# Designing an antibody against a bacterial condensation domain-containing protein

The target is a bacterial condensation domain-containing protein: MAQAIVRGQGTALPAITVADRGEPLPLSFAQQRLWFLAQMEGGSEAYHIPVGLRLKGELDEEALRRALDRIVARHEALRTRFEVQEGQAVQLIVPADVGLTLEWVDLSTEEASEHQLGLQAEAEARAAFDLEQGPLIRGRLVKLGEQEHVLLITMHHIVSDGWSQ

The starting antibody Fv, with its heavy chain (HC) and light chain (LC) each numbered sequentially: VH: EVQLVESGGGLVQPGGSLRLSCAASGYTFSKFTIHWVRQAPGKGLEWVARVLAEDGVTSYNQKFKGRFTLSVDNSKNTAYLQMNSLRAEDTAVYYCARGTPEWWGQGTLVTVSS VL: DIQMTQSPSSLSASVGDRVTITCRSSQSIDDIFLLNTLHWYQQKPGKAPKLLIYTTDKLQSGVPSRFSGSGSGTDFTLTISSLQPEDFATYFCSQGNYMSTTFGQGTKVEIK

The predicted pose of the binder on its target:
């Protein structure tokens, strides 16, 4: 997952389309456990999967954003939210075109930019997820210089259990 | 200019307690992590803990969790290391350090001896 | 926890020598999780450590260009291209992220 993005060519959005609300789906046993824990702990970062990628060279930011949005469009687990219906937790797949939220941060003029990057990574990894609202994956693009960026991606562990990794 | 000044070291008996202070100046305290790193005589460096003043979130070397508590006082730009249930093997110079860490204080000696 | 092992534990060298110190981690530092980074420090007797190299190969401000760092994965190297009298010291590697930091055991560089 982590290394494919640098070379992306612009492509059309995926042809796959789902209903705006999506049909409710049952949770796997592993998802039910994580859902239960999230209700008790209020979105504990222990269940977050943070990833950081250093990107060397000139960055085409628009191509990167399109690639990330396409990944979300192609993978239903990344665009899932949860709710309680008739006393049961269910999952709902949101529309394919919702994209990936990507915050921009420019550290290129900061003193001790590597330390500040570490603080950005910590904040990104720890920020809570709301499993009822979504999204369950988010990113932050950090600029360190004209030829150096870092892509931070965090997702909730419940995504990987639904993704059949 | 960035300065970090440790204080509070000294001689203490086994089972005792001691609180170290790290007074910081010359930078925006909330934007950086403060680490505590110790070095026993003739030995290498050992990371103890760190804290970010902005959110107060700490991380500890598991070896010290439960005995050592790190905190900050933002009104004084100061970090504190509370050390309880001290043992002879806790004898070391204790450094505070900022960031990577790229800035280090001069250290304060803690001696745990009967 | 990632363990850091330095080689050699000590070495003797003369002024002008090329010195190489290695640091091996128990897990890959290039692991895409948690954004781990590797650094090199110099420490002289009675003094606090001084950062030399951060993020594998970036030279800290004020550090002479004879110091360089390299490596990836589990194997990292600090090189002093031409040893100077002020370089006789103990050198440490470290790795860490926002959750934890680990130091190598140190390499003492002494006068031959």
């Amino acid at each position: 997952m982590a290394q494919a993005i640098v070379r992306g060519q612009g492509t059309a959005l995926p042809a796959i389309t789902v209903a705006d609300r999506g049909e409710p789906l049952p949770l796997s046993f592993a998802q039910q456990r994580l859902w239960f824990l999230a209700q008790m702990e209020g979105g504990s970062e222990a269940y977050h999967i943070p990833v950081g990628l250093r990107l060397k060279g000139e960055l085409d930011e628009e191509a990167l954003r399109r690639a990330l949005d396409r990944i979300v469009a192609r993978h239903e687990a990344l665009r899932t939210r949860f709710e309680v219906q008739e006393g049961q937790a269910v999952q709902l797949i949101v529309p394919a075109d919702v994209g990936l939220t990507l915050e921009w941060v420019d550290l290129s003029t900061e003193e001790a930019s590597e330390h500040q990057l570490g603080l950005q990574a910590e904040a990104e990894a720890r920020a809570a997820f709301d499993l009822e609202q979504g999204p369950l994956i988010r990113g932050r693009l950090v600029k360190l210089g004209e030829q150096e960026h870092v892509l931070l991606i965090t997702m909730h562990h419940i995504v990987s259990d639904g993704w059949s990794q | 200019e960035v300065q970090l000044v440790e204080s509070g070291g000294g001689l203490v008996q086994p089972g005792g307690s001691l609180r170290l202070s790290c007074a910081a100046s010359g930078y925006t305290f909330s934007k950086f992590t403060i680490h505590w790193v110790r070095q026993a005589p003739g030995k290498g460096l050992e990371w103890v803990a760190r804290v970010l003043a902005e959110d107060g979130v700490t991380s500890y070397n598991q070896k010290f969790k439960g005995r050592f508590t790190l905190s900050v006082d933002n009104s004084k730009n100061t970090a504190y290391l509370q050390m309880n249930s001290l043992r002879a093997e806790d004898t070391a110079v204790y450094y505070c350090a900022r960031g990577t860490p790229e800035w280090w204080g001069q250290g304060t000696l803690v001696t745990v001896s009967s | 926890d990632i363990q850091m092992t330095q080689s050699p534990s000590s070495l003797s060298a003369s002024v002008g020598d090329r010195v190489t110190i290695t640091c091996r981690s128990s897990q890959s530092i290039d692991d895409i999780f948690l954004l781990n980074t590797l650094h090199w420090y110099q420490q002289k007797p009675g003094k606090a450590p001084k950062l030399l190299i951060y993020t594998t190969d970036k030279l800290q401000s004020g550090v002479p260009s004879r110091f360089s760092g390299s490596g990836s994965g589990t194997d990292f190297t600090l090189t002093i291209s031409s040893l100077q009298p002020e370089d006789f010291a103990t050198y440490f590697c470290s790795q860490g992220n926002y959750m934890s930091t680990t130091f190598g055991q140190g390499t003492k560089v002494e006068i031959k």

All structures here are computed rather than measured, so read every effect on binding as a prediction.

## The second heavy-chain loop

Which way does predicted affinity move with HC Val57→Pro? Upward. In CDR-H2, valine rests against target Arg126, while proline touches both Arg126 and Glu122 on the same helix. Its ring restricts the backbone and may hold the loop in a shape that suits this surface. This variant becomes the baseline, the design on which further changes are made.

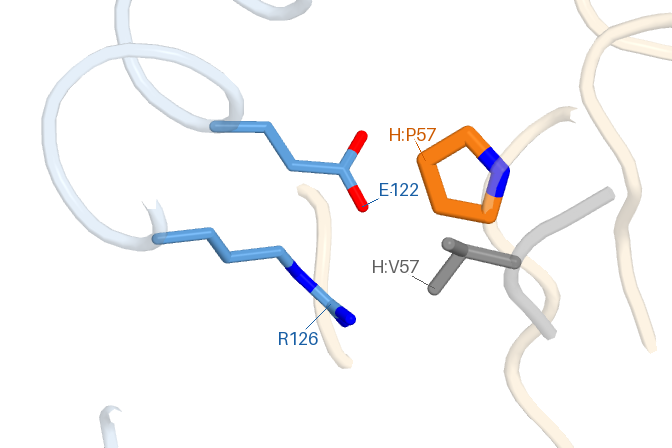
HC Val57→Pro beside target Glu122 and Arg126, with the old side chain gray, the new one orange and target residues blue. In every panel, a dashed line is a polar contact in that particular model; only those that persist from model to model count as bonds in the text.

Would a colleague be justified in expecting HC Leu52→Arg to bind more poorly than the baseline? No, predicted binding is comparable. Arginine keeps leucine's contact with target Leu119 and adds a salt bridge to target Glu122, but HC Pro57 loses its contact with that glutamate. The trade, along with the cost of taking a charge out of water, may cancel the gain. The baseline keeps leucine.

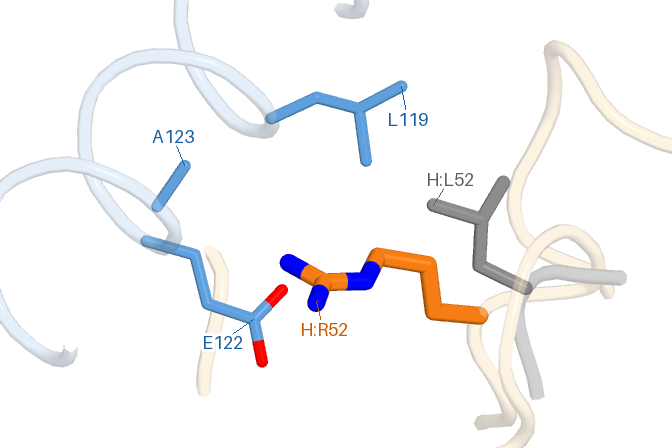
HC Leu52→Arg with target Leu119, Glu122 and Ala123.

## Loops facing the target's strand and helix

Does the variant with LC Ile32→Val and LC Tyr98→Lys hold the target more tightly? Seemingly not; its predicted grip loosens greatly, and it is set aside. In the baseline, the CDR-L1 isoleucine lies against target Val51 and makes a backbone-to-backbone hydrogen bond with target Gly52. The CDR-L3 tyrosine covers target Glu122 and Ala125. The variant cannot be placed reliably on the target. Shortening one side chain and removing the other's aromatic ring may weaken two footholds, but their effects cannot be separated.

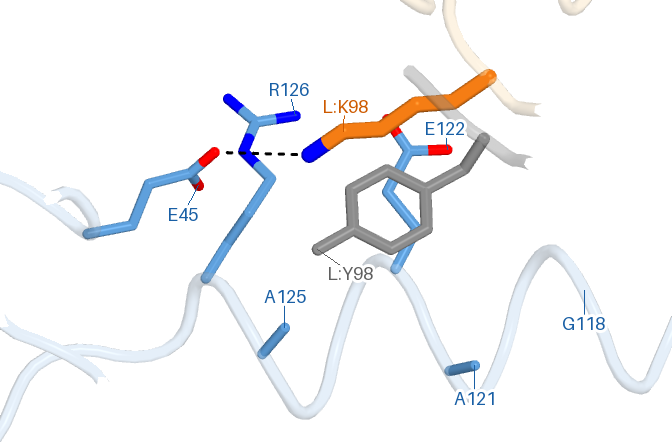
LC Tyr98→Lys near target Gly118, Ala121, Glu122 and Ala125.

Is HC Gly99→Glu harmful or helpful to the modelled complex? Very harmful. This CDR-H3 glycine only grazes target His115, and with glutamate no dependable binding arrangement emerges. The site may lack room for a side chain, or the loop may need backbone angles that glycine adopts most easily. Glycine stays.

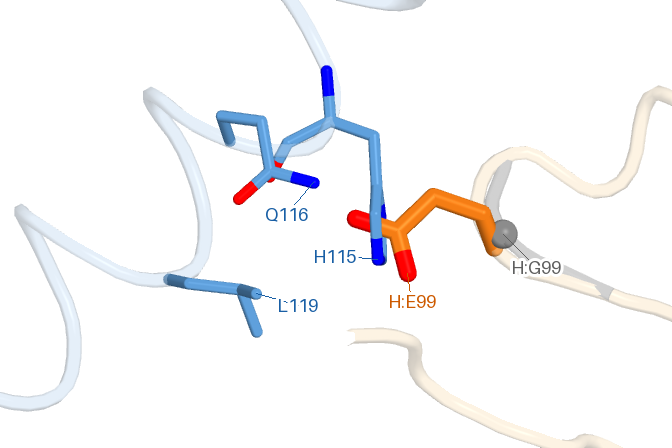
HC Gly99→Glu, overlaid on the baseline's pose, with target His115, Gln116 and Leu119.

If the binder carried HC Arg50→Val, would its predicted binding strengthen? No, it would weaken sharply. The CDR-H2 arginine forms a salt bridge with target Glu122, although it also lies near the like-charged target Arg126. Short, neutral valine cannot form that bridge, and the variant's position on the target is uncertain. The attraction seems to outweigh the repulsion, and arginine is retained.

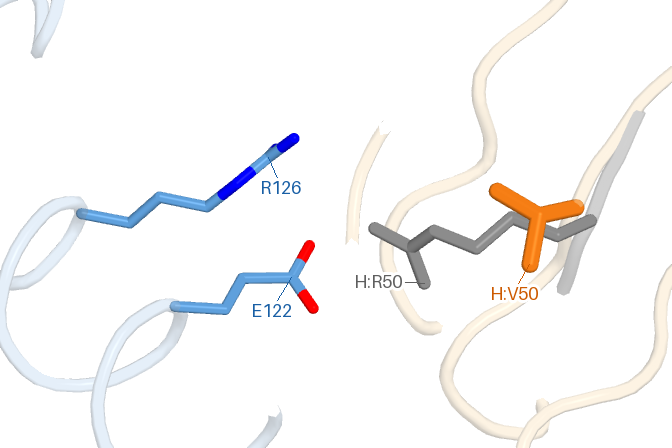
HC Arg50→Val, overlaid on the baseline's pose, with target Glu122 and Arg126.

Where does computed affinity go with HC Arg50→Asn and HC Gly99→Pro together? Far downward. No trustworthy complex is available to inspect, but asparagine lacks the charge that pairs with target Glu122, and proline constrains the backbone beside target His115. Either could account for the loss, and neither is kept.

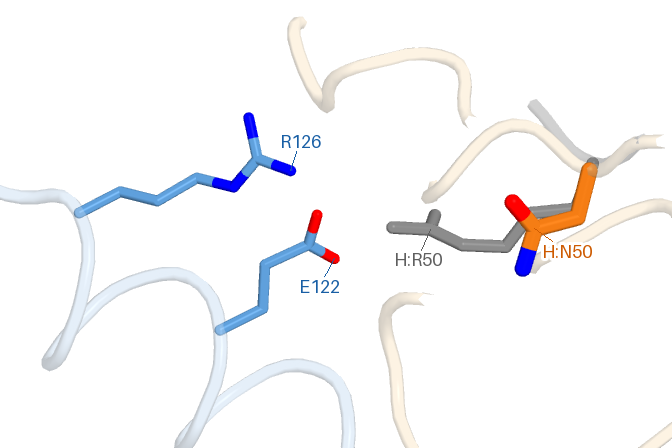
HC Arg50→Asn, overlaid on the baseline's pose, with target Glu122 and Arg126.

## Around target Glu114 and His115

Is it true that HC Pro101→Leu with LC Thr55→Val binds more poorly than the baseline? No, it is predicted to bind more strongly. In CDR-L2, valine swaps threonine's hydroxyl for a methyl and still sits against target Glu114. HC position 101, in CDR-H3, has no lasting target contact with either side chain.

Elsewhere, HC Thr100 now meets target Glu114 and His115, and LC Leu35 reaches target Val150, while HC Lys31 loses its backbone hydrogen bond to target Gln116. Removing proline may let the neighboring threonine settle against the helix, though this variant cannot assign the credit. Both changes enter the baseline.

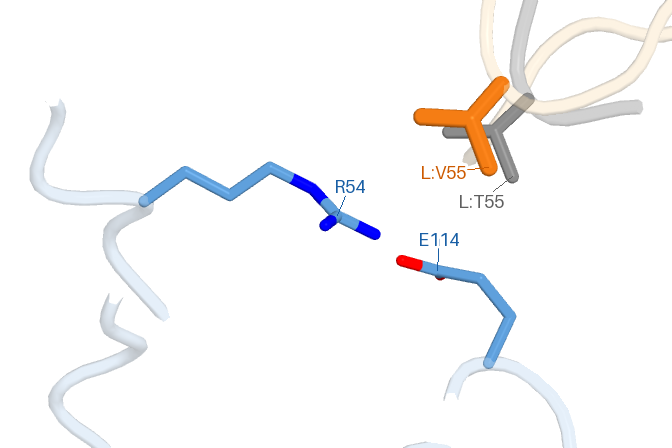
LC Thr55→Val with target Arg54 and Glu114.

Does HC Phe32→Leu give a firmer hold on the target? Apparently not; the modelled hold weakens. The CDR-H1 phenylalanine spans target Ala112 and His115, whereas leucine reaches only the histidine. LC Phe33 also loses contact with target Val51. A broad, flat ring probably fills this space better than a smaller branched chain, so the change is dropped.

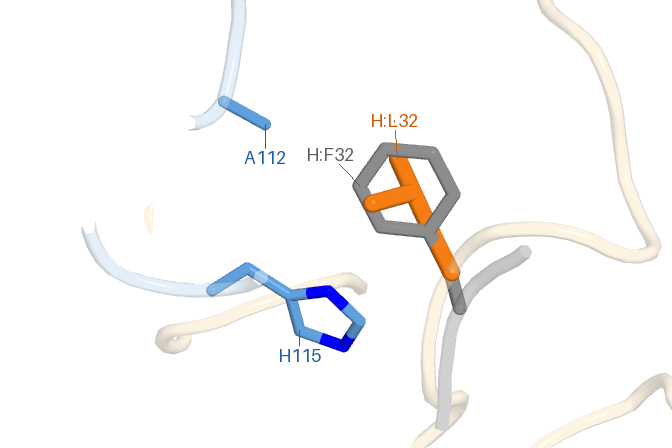
HC Phe32→Leu with target Ala112 and His115.

Do HC Glu102→Asp and LC Val55→Thr together harm or help the complex? Neither; the prediction is roughly neutral. Neither acidic residue in CDR-H3 touches the target consistently, and the restored threonine only brushes target Glu114, with which LC Tyr54 loses contact. In return, HC Lys31 regains its hydrogen bond to target Gln116, LC Phe33 meets target Leu53, and LC Lys58 is no longer close to the like-charged target Arg54. These shifts may balance, suggesting that the valine is not essential. The baseline is unchanged.

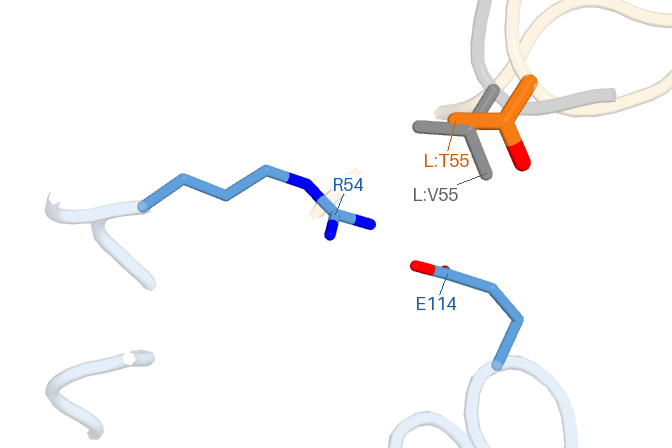
LC Val55→Thr with target Arg54 and Glu114.

## Along the face of the helix

Would binding get stronger if the binder carried HC Leu52→Val? No, it is expected to stay about the same. The smaller valine still contacts target Leu119, as leucine and arginine do. This position seems to need some hydrocarbon surface without being particular about length. The change is not adopted here.

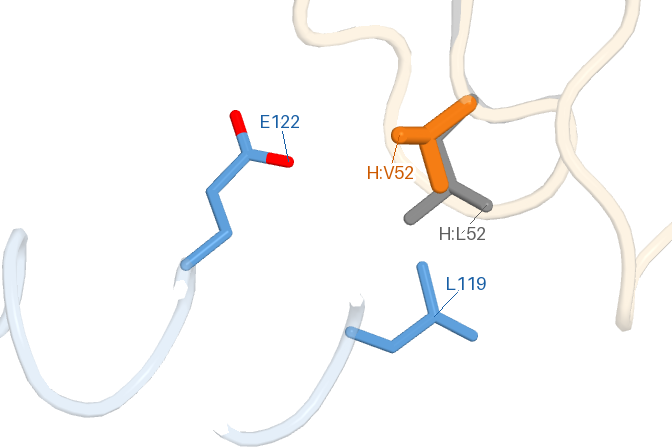
HC Leu52→Val with target Leu119 and Glu122.

In which direction do LC Tyr54→Arg and LC Tyr98→Trp move predicted affinity? Downward. Tryptophan keeps tyrosine's contacts with target Ala121 and Glu122 and extends to target Gly118. At framework position 54, however, arginine gives up the contact with target Glu114. LC Lys58 also loses its salt bridge to that glutamate, though it escapes the nearby positive charge of target Arg54. The losses may outweigh the larger ring's reach, and an opposite charge evidently does not guarantee a salt bridge. Neither change is carried forward.

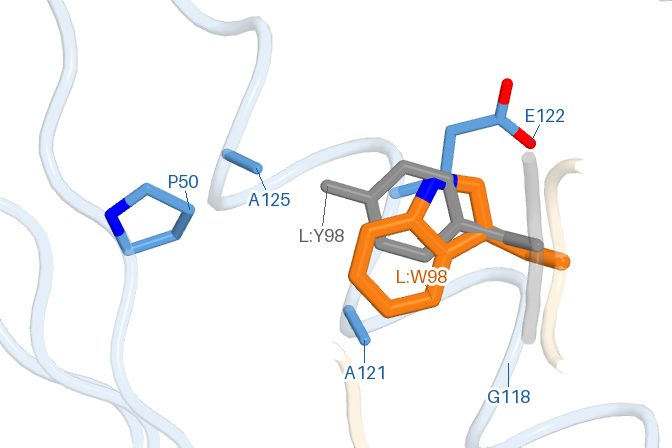
LC Tyr98→Trp near target Gly118, Ala121 and Glu122.

Suppose a colleague expects poorer binding from HC Phe32→Tyr, HC Leu52→Val and LC Asn36→Leu: does the prediction agree? No, it indicates stronger binding. Tyrosine preserves the ring against target Ala112 and His115, and valine still meets target Leu119. LC position 36, in CDR-L1, has no persistent target contact before or after.

Meanwhile, HC Pro57 parts from target Glu122, LC Leu35 parts from target Val150, and LC Lys58 loses its salt bridge to target Glu114. The contacts do not explain the gain. Valine alone is neutral, which points tentatively to the other changes or to the combination. All three join the baseline.

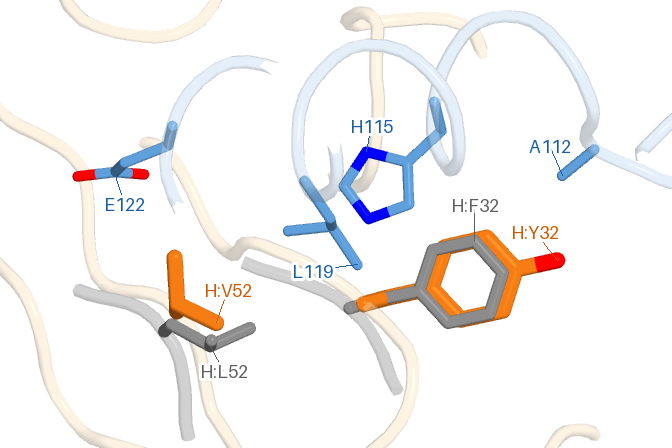
HC Phe32→Tyr and HC Leu52→Val with target Ala112, His115, Leu119 and Glu122.

## The third heavy-chain loop and its neighbors

Does a variant with HC Arg50→Lys and HC Gly99→Ile grip the target more tightly? Seemingly not; its computed grip is much looser. Lysine preserves the salt bridge to target Glu122, and isoleucine makes fuller contact with target His115 than glycine does. Yet HC Thr33 loses its backbone hydrogen bond to that histidine. The added bulk may disturb this bond, although lysine could share the blame. The baseline stands.

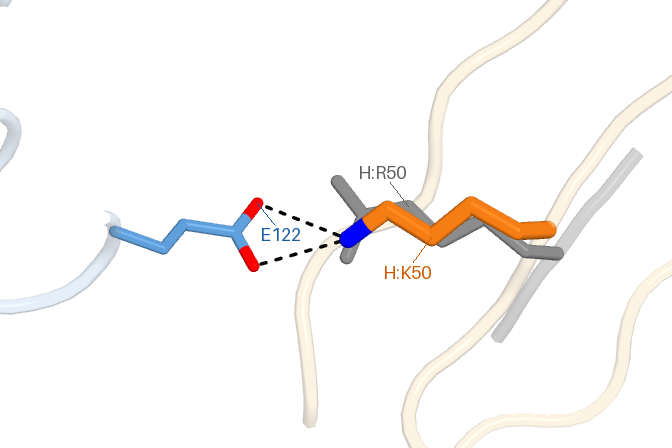
HC Arg50→Lys with target Glu122.

Is the combination of HC Gly99→Lys, LC Thr37→Trp and LC Tyr98→Glu helpful or harmful? It is predicted to be severely harmful, and it is discarded. With no credible placement for the variant, only the old contacts offer clues. Lysine adds bulk beside target His115, and tryptophan replaces a small CDR-L1 residue that skims target Arg54 and Glu114. Glutamate removes the ring covering target Gly118, Ala121 and Glu122, and may repel the last of these. Any of them could contribute.

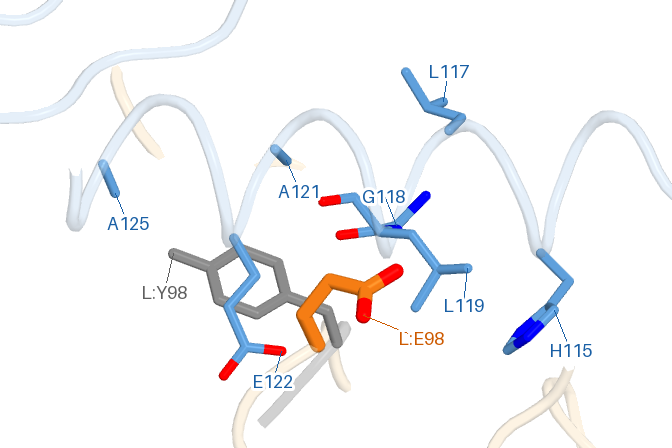
LC Tyr98→Glu, overlaid on the baseline's pose, near target Gly118, Ala121 and Glu122.

If the binder carried HC Lys31→Arg, HC Gly99→Pro and LC Val55→Pro, would modelled binding improve? No, it would weaken greatly. In CDR-H1, arginine trades lysine's backbone hydrogen bond to target His115 for one to target Gln116, and adds a salt bridge to target Glu110. HC Pro99 presses against target His115, but LC Pro55 loses valine's contact with target Glu114. HC Thr100 leaves both of those target residues, and HC Tyr32 leaves target Ala112. The prolines may distort their loops more than a new salt bridge can repay. None of these changes is kept.

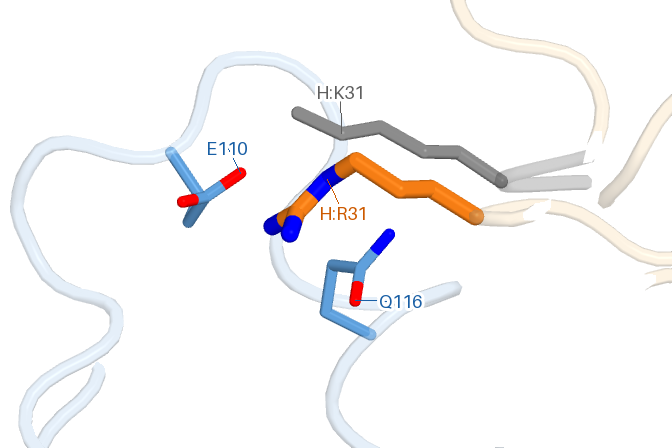
HC Lys31→Arg with target Glu110 and Gln116.

## The whole interface

The best design carries HC Phe32→Tyr, Leu52→Val, Val57→Pro and Pro101→Leu, together with LC Asn36→Leu and Thr55→Val. It is predicted to bind far better than the starting antibody, with moderate confidence in the modelled interface.

Its sequence is: VH: EVQLVESGGGLVQPGGSLRLSCAASGYTFSKYTIHWVRQAPGKGLEWVARVVAEDGPTSYNQKFKGRFTLSVDNSKNTAYLQMNSLRAEDTAVYYCARGTLEWWGQGTLVTVSS VL: DIQMTQSPSSLSASVGDRVTITCRSSQSIDDIFLLLTLHWYQQKPGKAPKLLIYVTDKLQSGVPSRFSGSGSGTDFTLTISSLQPEDFATYFCSQGNYMSTTFGQGTKVEIK

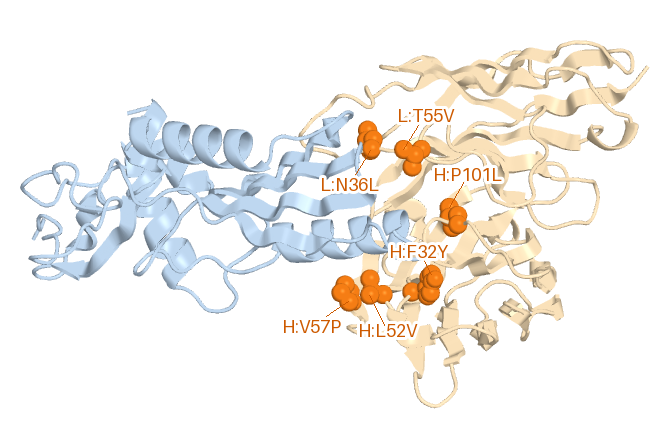
The final complex, with the target pale blue, the binder pale orange and side chains that differ from the start as orange spheres.

The predictions favor a binder that engages both the target's helix and its nearby strand. Around target Ala112, Glu114 and His115, they favor an aromatic ring at HC 32, the backbone hydrogen bond of HC Thr33 and close contact from HC Thr100. Farther along the helix, they favor arginine at HC 50 for target Glu122, proline at HC 57 against target Arg126, and retaining LC Tyr98. HC 52 accepts leucine, valine or arginine against target Leu119, and LC 55 appears to accept valine or threonine. On the strand, the hydrophobic LC Ile32, Phe33 and Leu35 cover target Val51 to Leu53, with a backbone hydrogen bond to target Gly52.

The predictions discourage removing the positive charge at HC 50 or the ring at HC 32. Replacing LC Tyr54 or Tyr98 also looks risky, though that evidence comes only from combined changes. Above all, they favor leaving HC Gly99 alone: every variant that replaces it fares far worse, even when the new side chain makes more contact with the target.